Designing a minibinder for the DUF503 domain-containing protein from Phycisphaerae bacterium

Target sequence: MPVVSCQLPANAGTGNWQLETGNSLMHVGVLQIEIAIPDAFSLKDKRRVVKSLKDRIAHAHNVSIAEIGALDEHRRSMIGMAMVSNDSRYVEGALSKLVDFVKTIPQLSLVDYQIDLL

Starting binder: QSSRFKSKEYLELARKVVDKSNEVLLEQGELSEEEKREIAKEFLKENGAEGEIDEFLDLVLEAQIKAMKAQQQ

Structure prediction before any mutation:
């Protein structure tokens, strides 16, 4: 396997995994959003809206997504989205596009959001 | 209610949890849901933070697992 990293043959057989991981500087991007769901009158109503959001985002955007707060409130939810990549500009751009996407969903209102690179 | 988002200090802790989880993934090649949770719990205890893994830490660990699996394809 003639994979040559940034160093001599000492890396050729054993260091690929570690060099890629260490050299790639894997970036974890997180988007936190607060949404209001004004037409939800029960936790079941909210969970249907949240599930729909999660399914649409997970299908199109290759992120992990979960409800991260307000779990027992039926008209409000805190949603987290996370992705990992070796390209921090890509991560930041993709998360910004996700914010724009959330703004288009009529069943909910985006109250606030925060993007962080960890 | 403007400050319900995780603090910078919490985000830094989450980063350390991801780094620890990545070490285990490299050693074992995979990480189950229970293993992910146990690694995070052990790390939190070692760093003086008491508590259960919350939904945010689960989220970040899941994203890291997805990224590792995509690289192995």
């Amino acid at each position: 396997m003639p994979v040559v990293s940034c160093q001599l043959p000492a890396n050729a057989g054993t260091g690929n995994w570690q060099l890629e991981t260490g050299n790639s500087l894997m970036h974890v991007g997180v988007l936190q959003i607060e949404i209001a769901i004004p037409d939800a009158f029960s936790l079941k109503d909210k969970r249907r809206v949240v599930k729909s959001l999660k399914d649409r985002i997970a299908h199109a955007h290759n992120v992990s997504i979960a409800e991260i707060g307000a779990l027992d409130e039926h008209r409000r939810s805190m949603i987290g989205m996370a992705m990992v990549s070796n390209d921090s500009r890509y991560v930041e751009g993709a998360l910004s596009k996700l914010v724009d996407f959330v703004k288009t969903i009529p069943q909910l209102s985006l109250v606030d959001y925060q993007i962080d690179l960890l | 209610q403007s400050s319900r988002f995780k603090s910078k200090e919490y985000l830094e802790l989450a980063r350390k949890v991801v780094d620890k989880s990545n070490e285990v993934l490299l050693e074992q090649g995979e990480l189950s849901e229970e293993e992910k949770r146990e690694i995070a719990k052990e790390f939190l205890k070692e760093n003086g933070a008491e508590g259960e893994i919350d939904e945010f830490l689960d989220l970040v660990l899941e994203a890291q697992i997805k990224a590792m699996k995509a690289q192995q394809q």

All structures and binding changes described here are a model's predictions for each variant, not measurements.

1. What follows from changing Q to L at position 64, in the binder's third helix? The substitution is predicted to destabilize the complex, so the starting design remains the parent. Both side chains only graze target V84, which suggests that leucine adds hydrophobic surface without burying much of it. Elsewhere, binder K66 gains a hydrogen bond to target N62, while binder L26 leaves target W17.

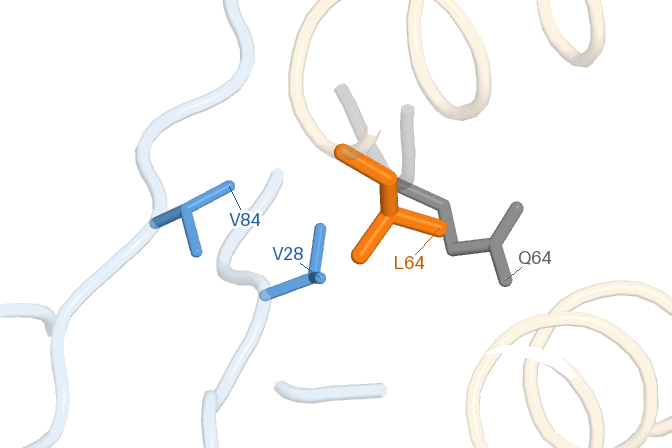
Q to L at position 64 beside target V28 and V84, with the old side chain gray, the new one orange and target residues blue. Throughout, dashed lines are the polar contacts of just the one model drawn; the text counts only contacts that most of the models share.

2. How does E to W at position 62, in the same helix, affect binding? The modelled interaction gets weaker, and the candidate is dropped. Despite its size, tryptophan merely brushes target S64, as glutamate does. The binder shifts, gaining hydrogen bonds to target Q114 and L117 but losing packing against Q32, W17 and L118, perhaps a poor exchange.

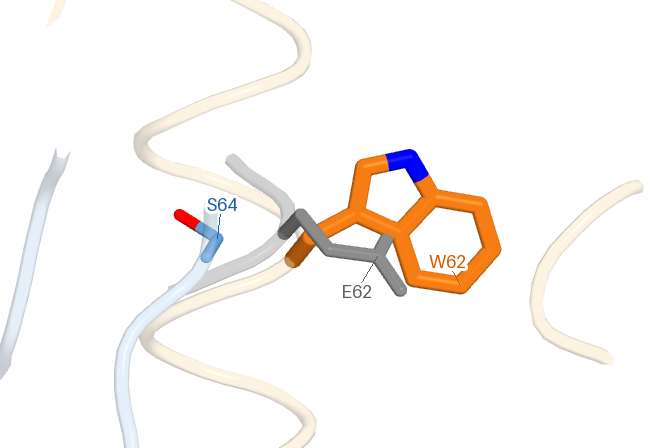
E to W at position 62, beside target S64.

3. What about F to L at position 56, also in helix 3? This is predicted to diminish binding, so the parent stays. Phenylalanine lies against V30 and Q32 on a target strand, whereas leucine touches Q32 and I68. The pose moves, and binder V60 loses target L118, so poorer hydrophobic coverage in this pose may be the cost.

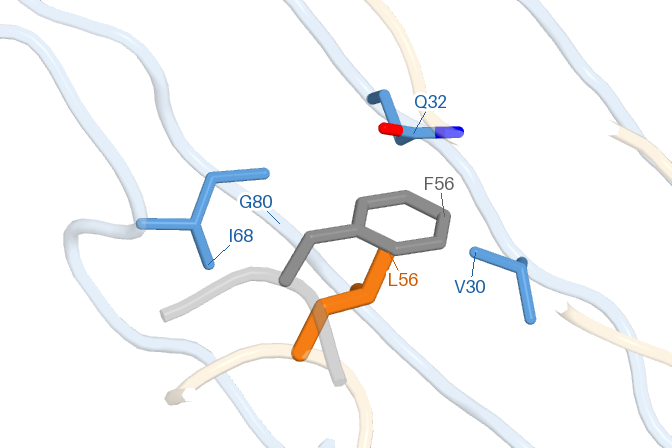
F to L at position 56, with target V30, Q32, I68 and G80.

4. What happens when R to H at position 4, R to V at position 15 and A to V at position 63 come together? By the model, this candidate is less likely to bind, and it is set aside. In the binder's opening loop, H4 trades a salt bridge with target E34 for contact with M78. In helix 1, V15 loses arginine's hydrogen bond to the backbone of target L118 and most of its packing there. In helix 3, V63 adds target V28 and V84 to its neighbors. The pose also shifts, and no single substitution can be blamed.

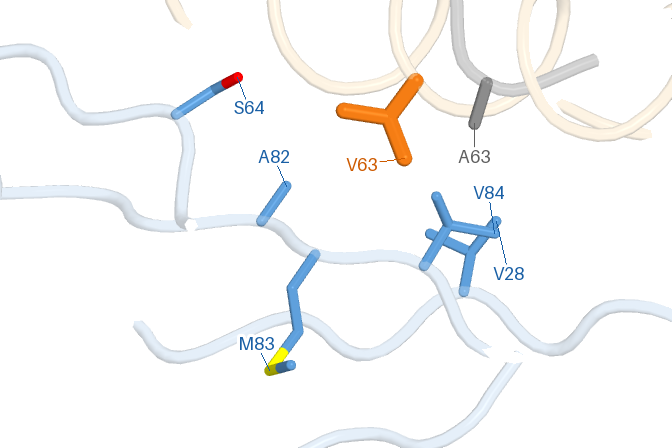
A to V at position 63 among target V28, S64, A82, M83 and V84, with the old binder laid onto the new pose.

5. How does F to S at position 5, in the opening loop, fare? It is predicted to destabilize the complex severely and is discarded. Phenylalanine nestles among target strand residues Q32, I33, M78, D112, Y113 and Q114. With serine, the model cannot place the binder reliably. The ring probably serves as an anchor, filling a site that a small polar group cannot.

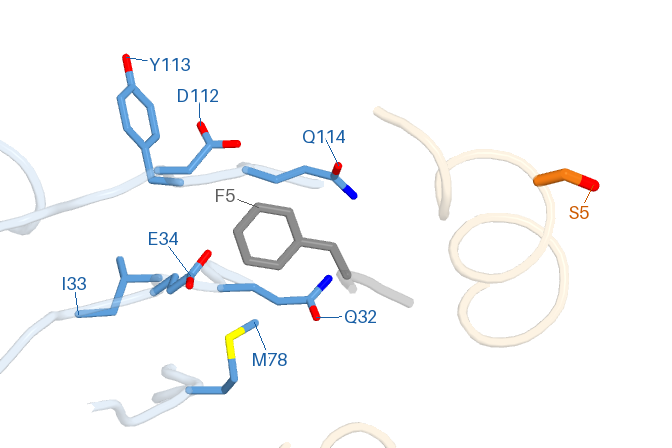
F to S at position 5, laid onto the earlier pose among target Q32, I33, E34, M78, D112, Y113 and Q114.

6. What does A to I at position 63 do on its own? The modelled interaction weakens, and alanine stays. Isoleucine keeps target A82 and M83 and adds V84, but the binder moves: its R15 loses the hydrogen bond to target L118, and its L26 leaves target W17. Taken with the valine in candidate 4, this suggests that a branched side chain is too bulky where helix 3 meets the target's strands.

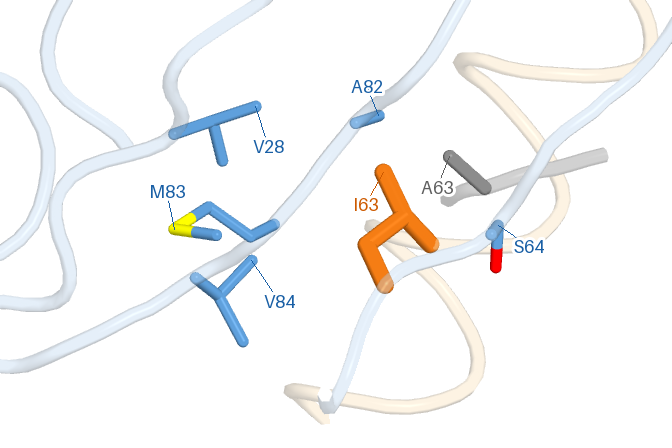
A to I at position 63, with target V28, S64, A82, M83 and V84.

7. What is the effect of K to L at position 36, in helix 2? It is predicted to boost binding, and this candidate becomes the parent. Neither residue touches the target consistently, so the effect appears indirect, possibly through the binder's own packing. In the shifted pose, binder N22 settles against target L25 and M26 and hydrogen bonds to the M26 backbone. These gains may outweigh the contacts lost with target W17, I68 and L118.

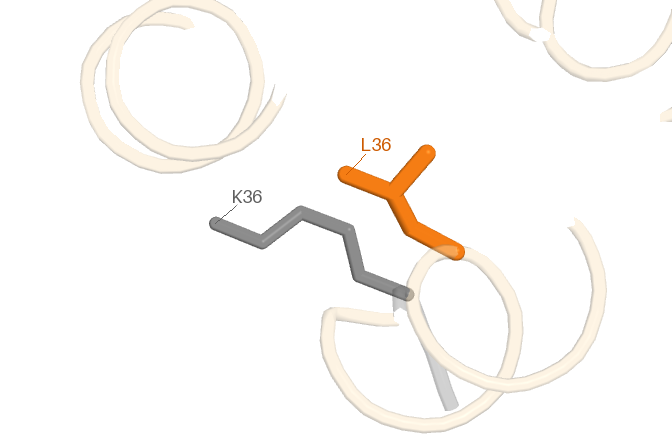
K to L at position 36, with the old binder laid onto the new pose and no target residue close enough to draw.

8. Does S to N at position 2, in the opening loop, make a difference? Predicted binding is essentially unchanged, and the parent is retained. Neither small polar residue has a lasting partner on the target. Binder E62 picks up contact with target S64, without evident benefit.

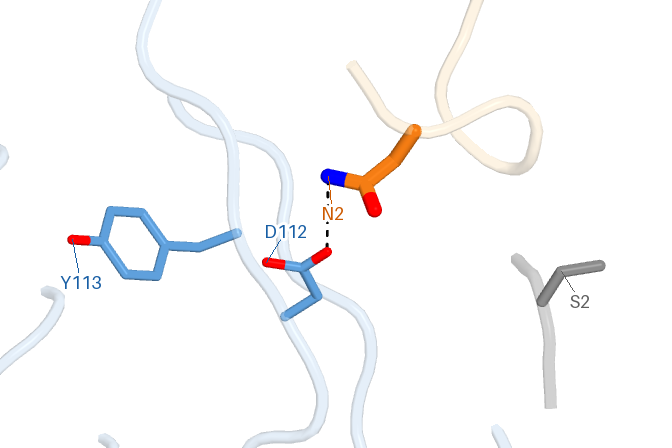
S to N at position 2 near target D112 and Y113, with the old binder laid onto the new pose.

9. What if S to N at position 2 is joined by F to V at position 56 and Q to M at position 64? The combination is predicted to stabilize the complex, and all three substitutions pass into the new parent. Binder N2 remains free, V56 gives up phenylalanine's contact with target V30, and M64 lies against target M26 and V84, as glutamine does. Along helix 3, E55, V60 and E62 gain target I68, V28 and S64, respectively. Flexible, nonpolar methionine may suit its neighbors in a way that branched leucine does not in candidate 1, or valine may let the helix settle differently. Neither is tested alone, so the credit cannot be divided.

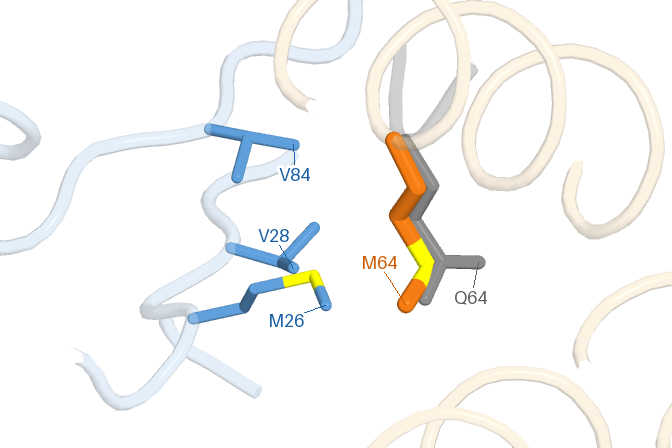
Q to M at position 64, with target M26, V28 and V84.

10. How do K to Q at position 6, L to I at position 11 and L to S at position 26 act together? The modelled interaction holds level, and none is kept. In the opening loop, Q6 preserves lysine's packing and backbone hydrogen bond with target Q32, so a positive charge seems unnecessary. In helix 1, I11 keeps target D116 but loses V30, and S26 only skims target L19 and L25. The reduced packing appears tolerable in this combination.

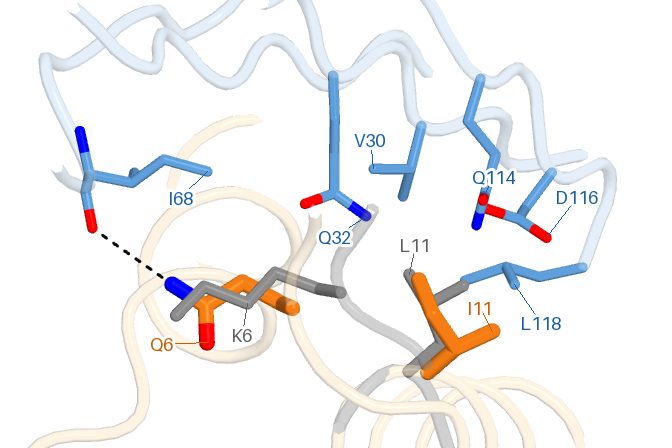
L to I at position 11 and K to Q at position 6, with target V30, Q32, I68, Q114, D116 and L118.

11. What comes of Y to D at position 10, early in helix 1? The candidate is more likely to bind, by the model, and takes over as parent. Neither side chain holds a contact with the target. Nearby, binder K6 exchanges its contacts with target I68 for a backbone hydrogen bond to Q114, and binder L11 loses target V30. Aspartate often suits the start of a helix and might help position the preceding loop, but the contacts do not establish the cause.

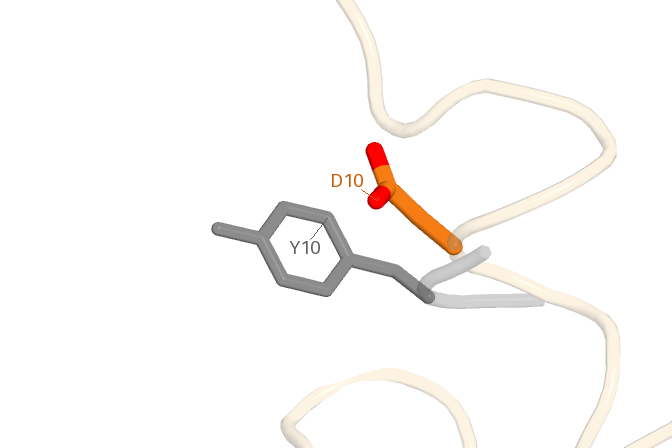
Y to D at position 10, with no target residue close enough to draw.

12. What results from A to K at position 49, I to L at position 53 and Q to A at position 72? The complex is predicted to be about as stable as before, so the parent stands. Binder loop positions 49 and 53 have no regular target partner in either form. At the end of helix 3, alanine loses glutamine's contact with target G15. Binder M68 gains a backbone hydrogen bond with target N16 and packing against W17, which may compensate.

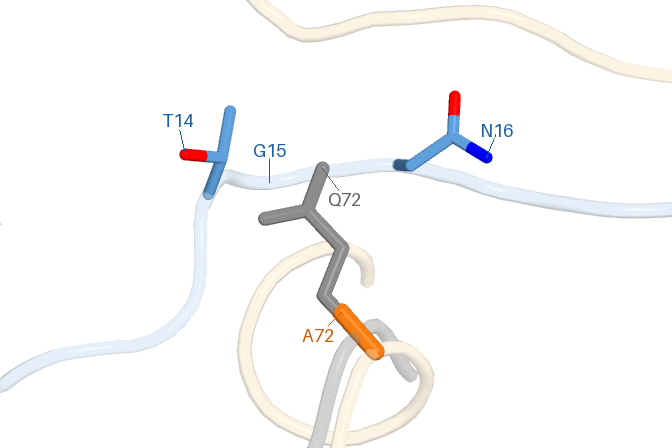
Q to A at position 72, with target T14, G15 and N16.

13. And Q to A at position 71, near the end of helix 3? Binding is predicted to stay much the same, and the substitution is not adopted. Glutamine rests on target W17 and hydrogen bonds to the Q18 backbone, while alanine hardly reaches N16. Either these loop contacts contribute little, or gains elsewhere offset them, including a salt bridge from binder R4 to target E34.

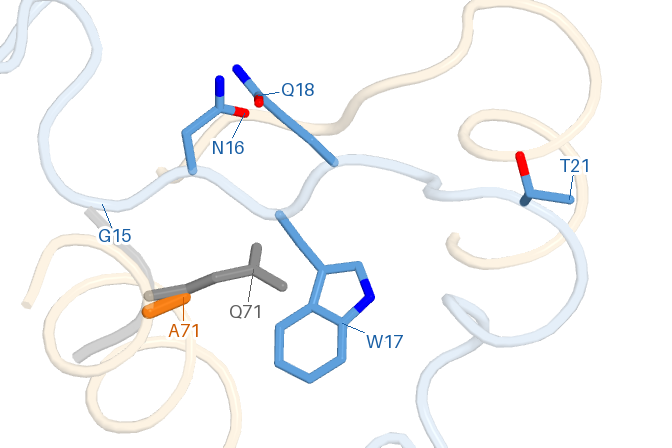
Q to A at position 71, with target G15, N16, W17, Q18 and T21.

14. How does the complex respond to R to K at position 4? The modelled interaction is about as strong as the parent's, so arginine remains. In this parent, R4 only brushes target M78, whereas lysine reaches target D112 and forms a salt bridge. Pairing charges on a flexible loop can cost as much in hydration and mobility as it returns, which may apply here.

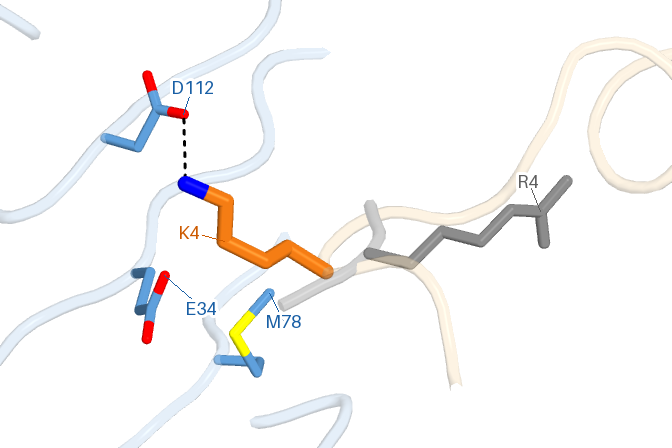
R to K at position 4 near target E34, M78 and D112, with the old binder laid onto the new pose.

15. What does a charge reversal in helix 1, K to E at position 16, bring? By the model, binding is about equally likely, and the parent is kept. Neither residue engages the target steadily and the other contacts are unaltered, so the interface seems indifferent to this charge.

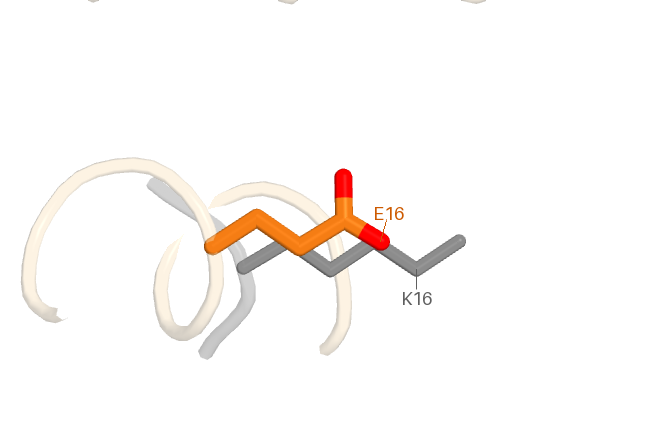
K to E at position 16, with no target residue close enough to draw.

16. What happens with R to K at position 4, K to A at position 6 and Q to A at position 71 combined? Together they are predicted to diminish binding, and the candidate is dropped. Binder K4 forms salt bridges with target E34 and D112, while A71 again gives up target W17 and Q18. Binder A6 keeps its backbone hydrogen bond to target Q32 but loses the packing there and the bond to Q114. Because the other two substitutions are each neutral on this parent, position 6 is the likeliest cause, although a joint effect is possible.

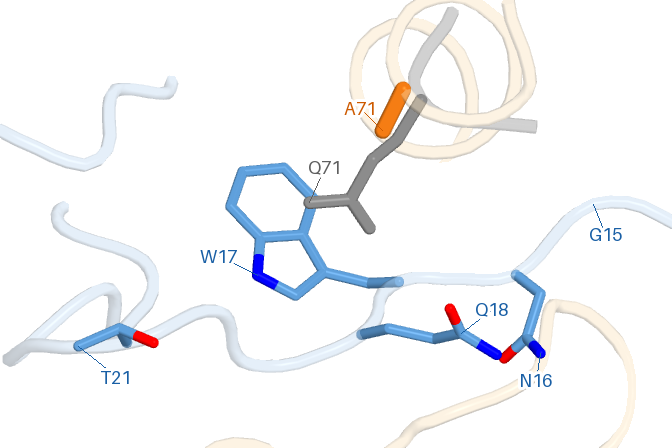
Q to A at position 71 in this candidate, with target G15, N16, W17, Q18 and T21.

17. Where does E to L at position 34, in the binder's second helix, lead? The predicted stability of the complex hardly moves, and the parent stays. Unlike glutamate, leucine finds a target partner, L8, and binder E33 and R37 reach target G13 and C6, respectively. This end of the target may be too flexible for extra contacts to count for much.

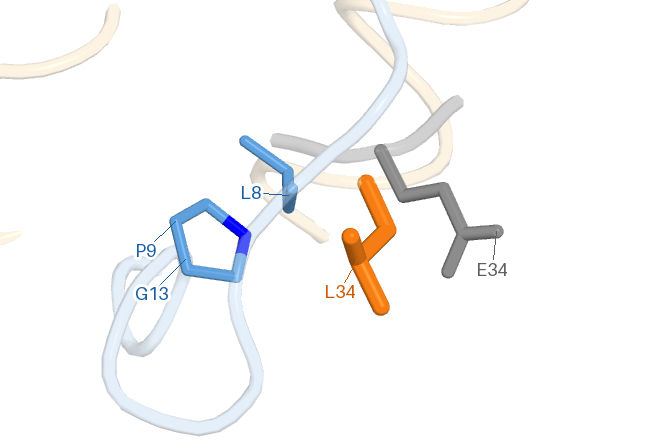
E to L at binder position 34, with target L8, P9 and G13.

18. How does L to V at position 26, late in helix 1, compare with the parent? The modelled interaction is practically unchanged, and leucine is retained. It rests against target L25, while the shorter valine only grazes target L19 and L25. As with the serine in candidate 10, close packing here appears dispensable.

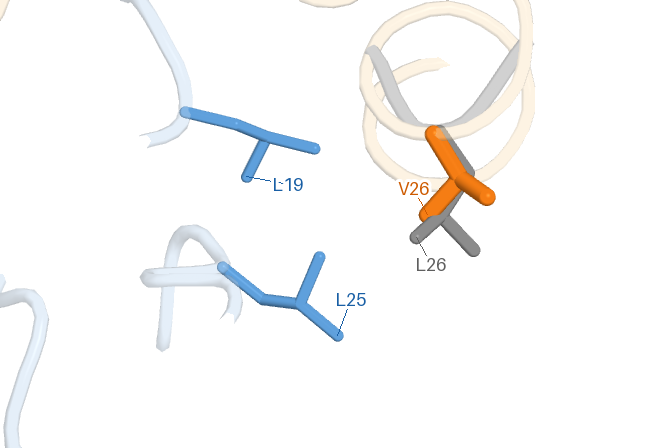
L to V at position 26, with target L19 and L25.

The best design overall is candidate 11, which the model finds far more likely to bind than the starting design. It carries S to N at position 2, Y to D at position 10, K to L at position 36, F to V at position 56 and Q to M at position 64.

Final binder: QNSRFKSKEDLELARKVVDKSNEVLLEQGELSEEELREIAKEFLKENGAEGEIDEVLDLVLEAMIKAMKAQQQ

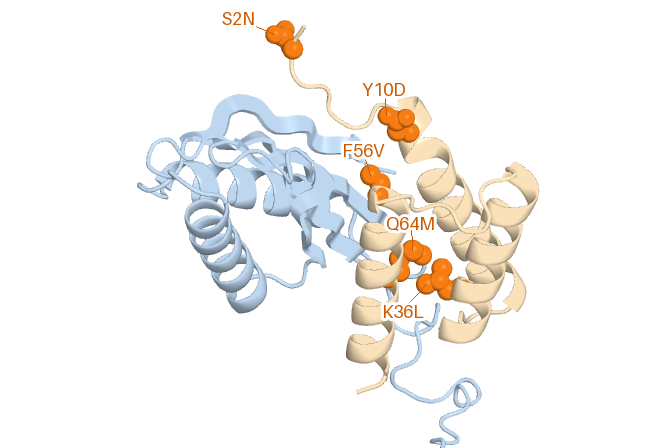
The whole final complex, with the target pale blue, the binder pale orange and side chains that differ from the start as orange spheres.

Against this target, the predictions favor a binder that holds the strands with both its opening loop and helix 3. In the loop, they favor an aromatic anchor, F5, set among target Q32, M78, Y113 and their neighbors. Position 6 seems to need a long side chain, such as lysine or glutamine, that lies against target Q32; in the final design its backbone bonds to both Q32 and Q114.

Along helix 3, the favored face is nonpolar and modest in bulk: binder V56 meets target V30, L59 spans target S64 to A66 and G80, and V60 meets target V28. A small A63 fits against target A82, while M64 covers target M26 and V84. Helix 1 adds hydrogen bonds from R15 and N22 to the target backbone at L117 and M26. Binder D10 and L36 are also favored, apparently for indirect reasons.

The predictions argue most strongly against replacing F5 with a small polar residue. They also disfavor branched bulk at binder position 63, probably alanine at 6 and, in the starting design, tryptophan at 62 or leucine at 56 or 64. Extra salt bridges from position 4 and added contacts with the target's N-terminal stretch bring no predicted gain.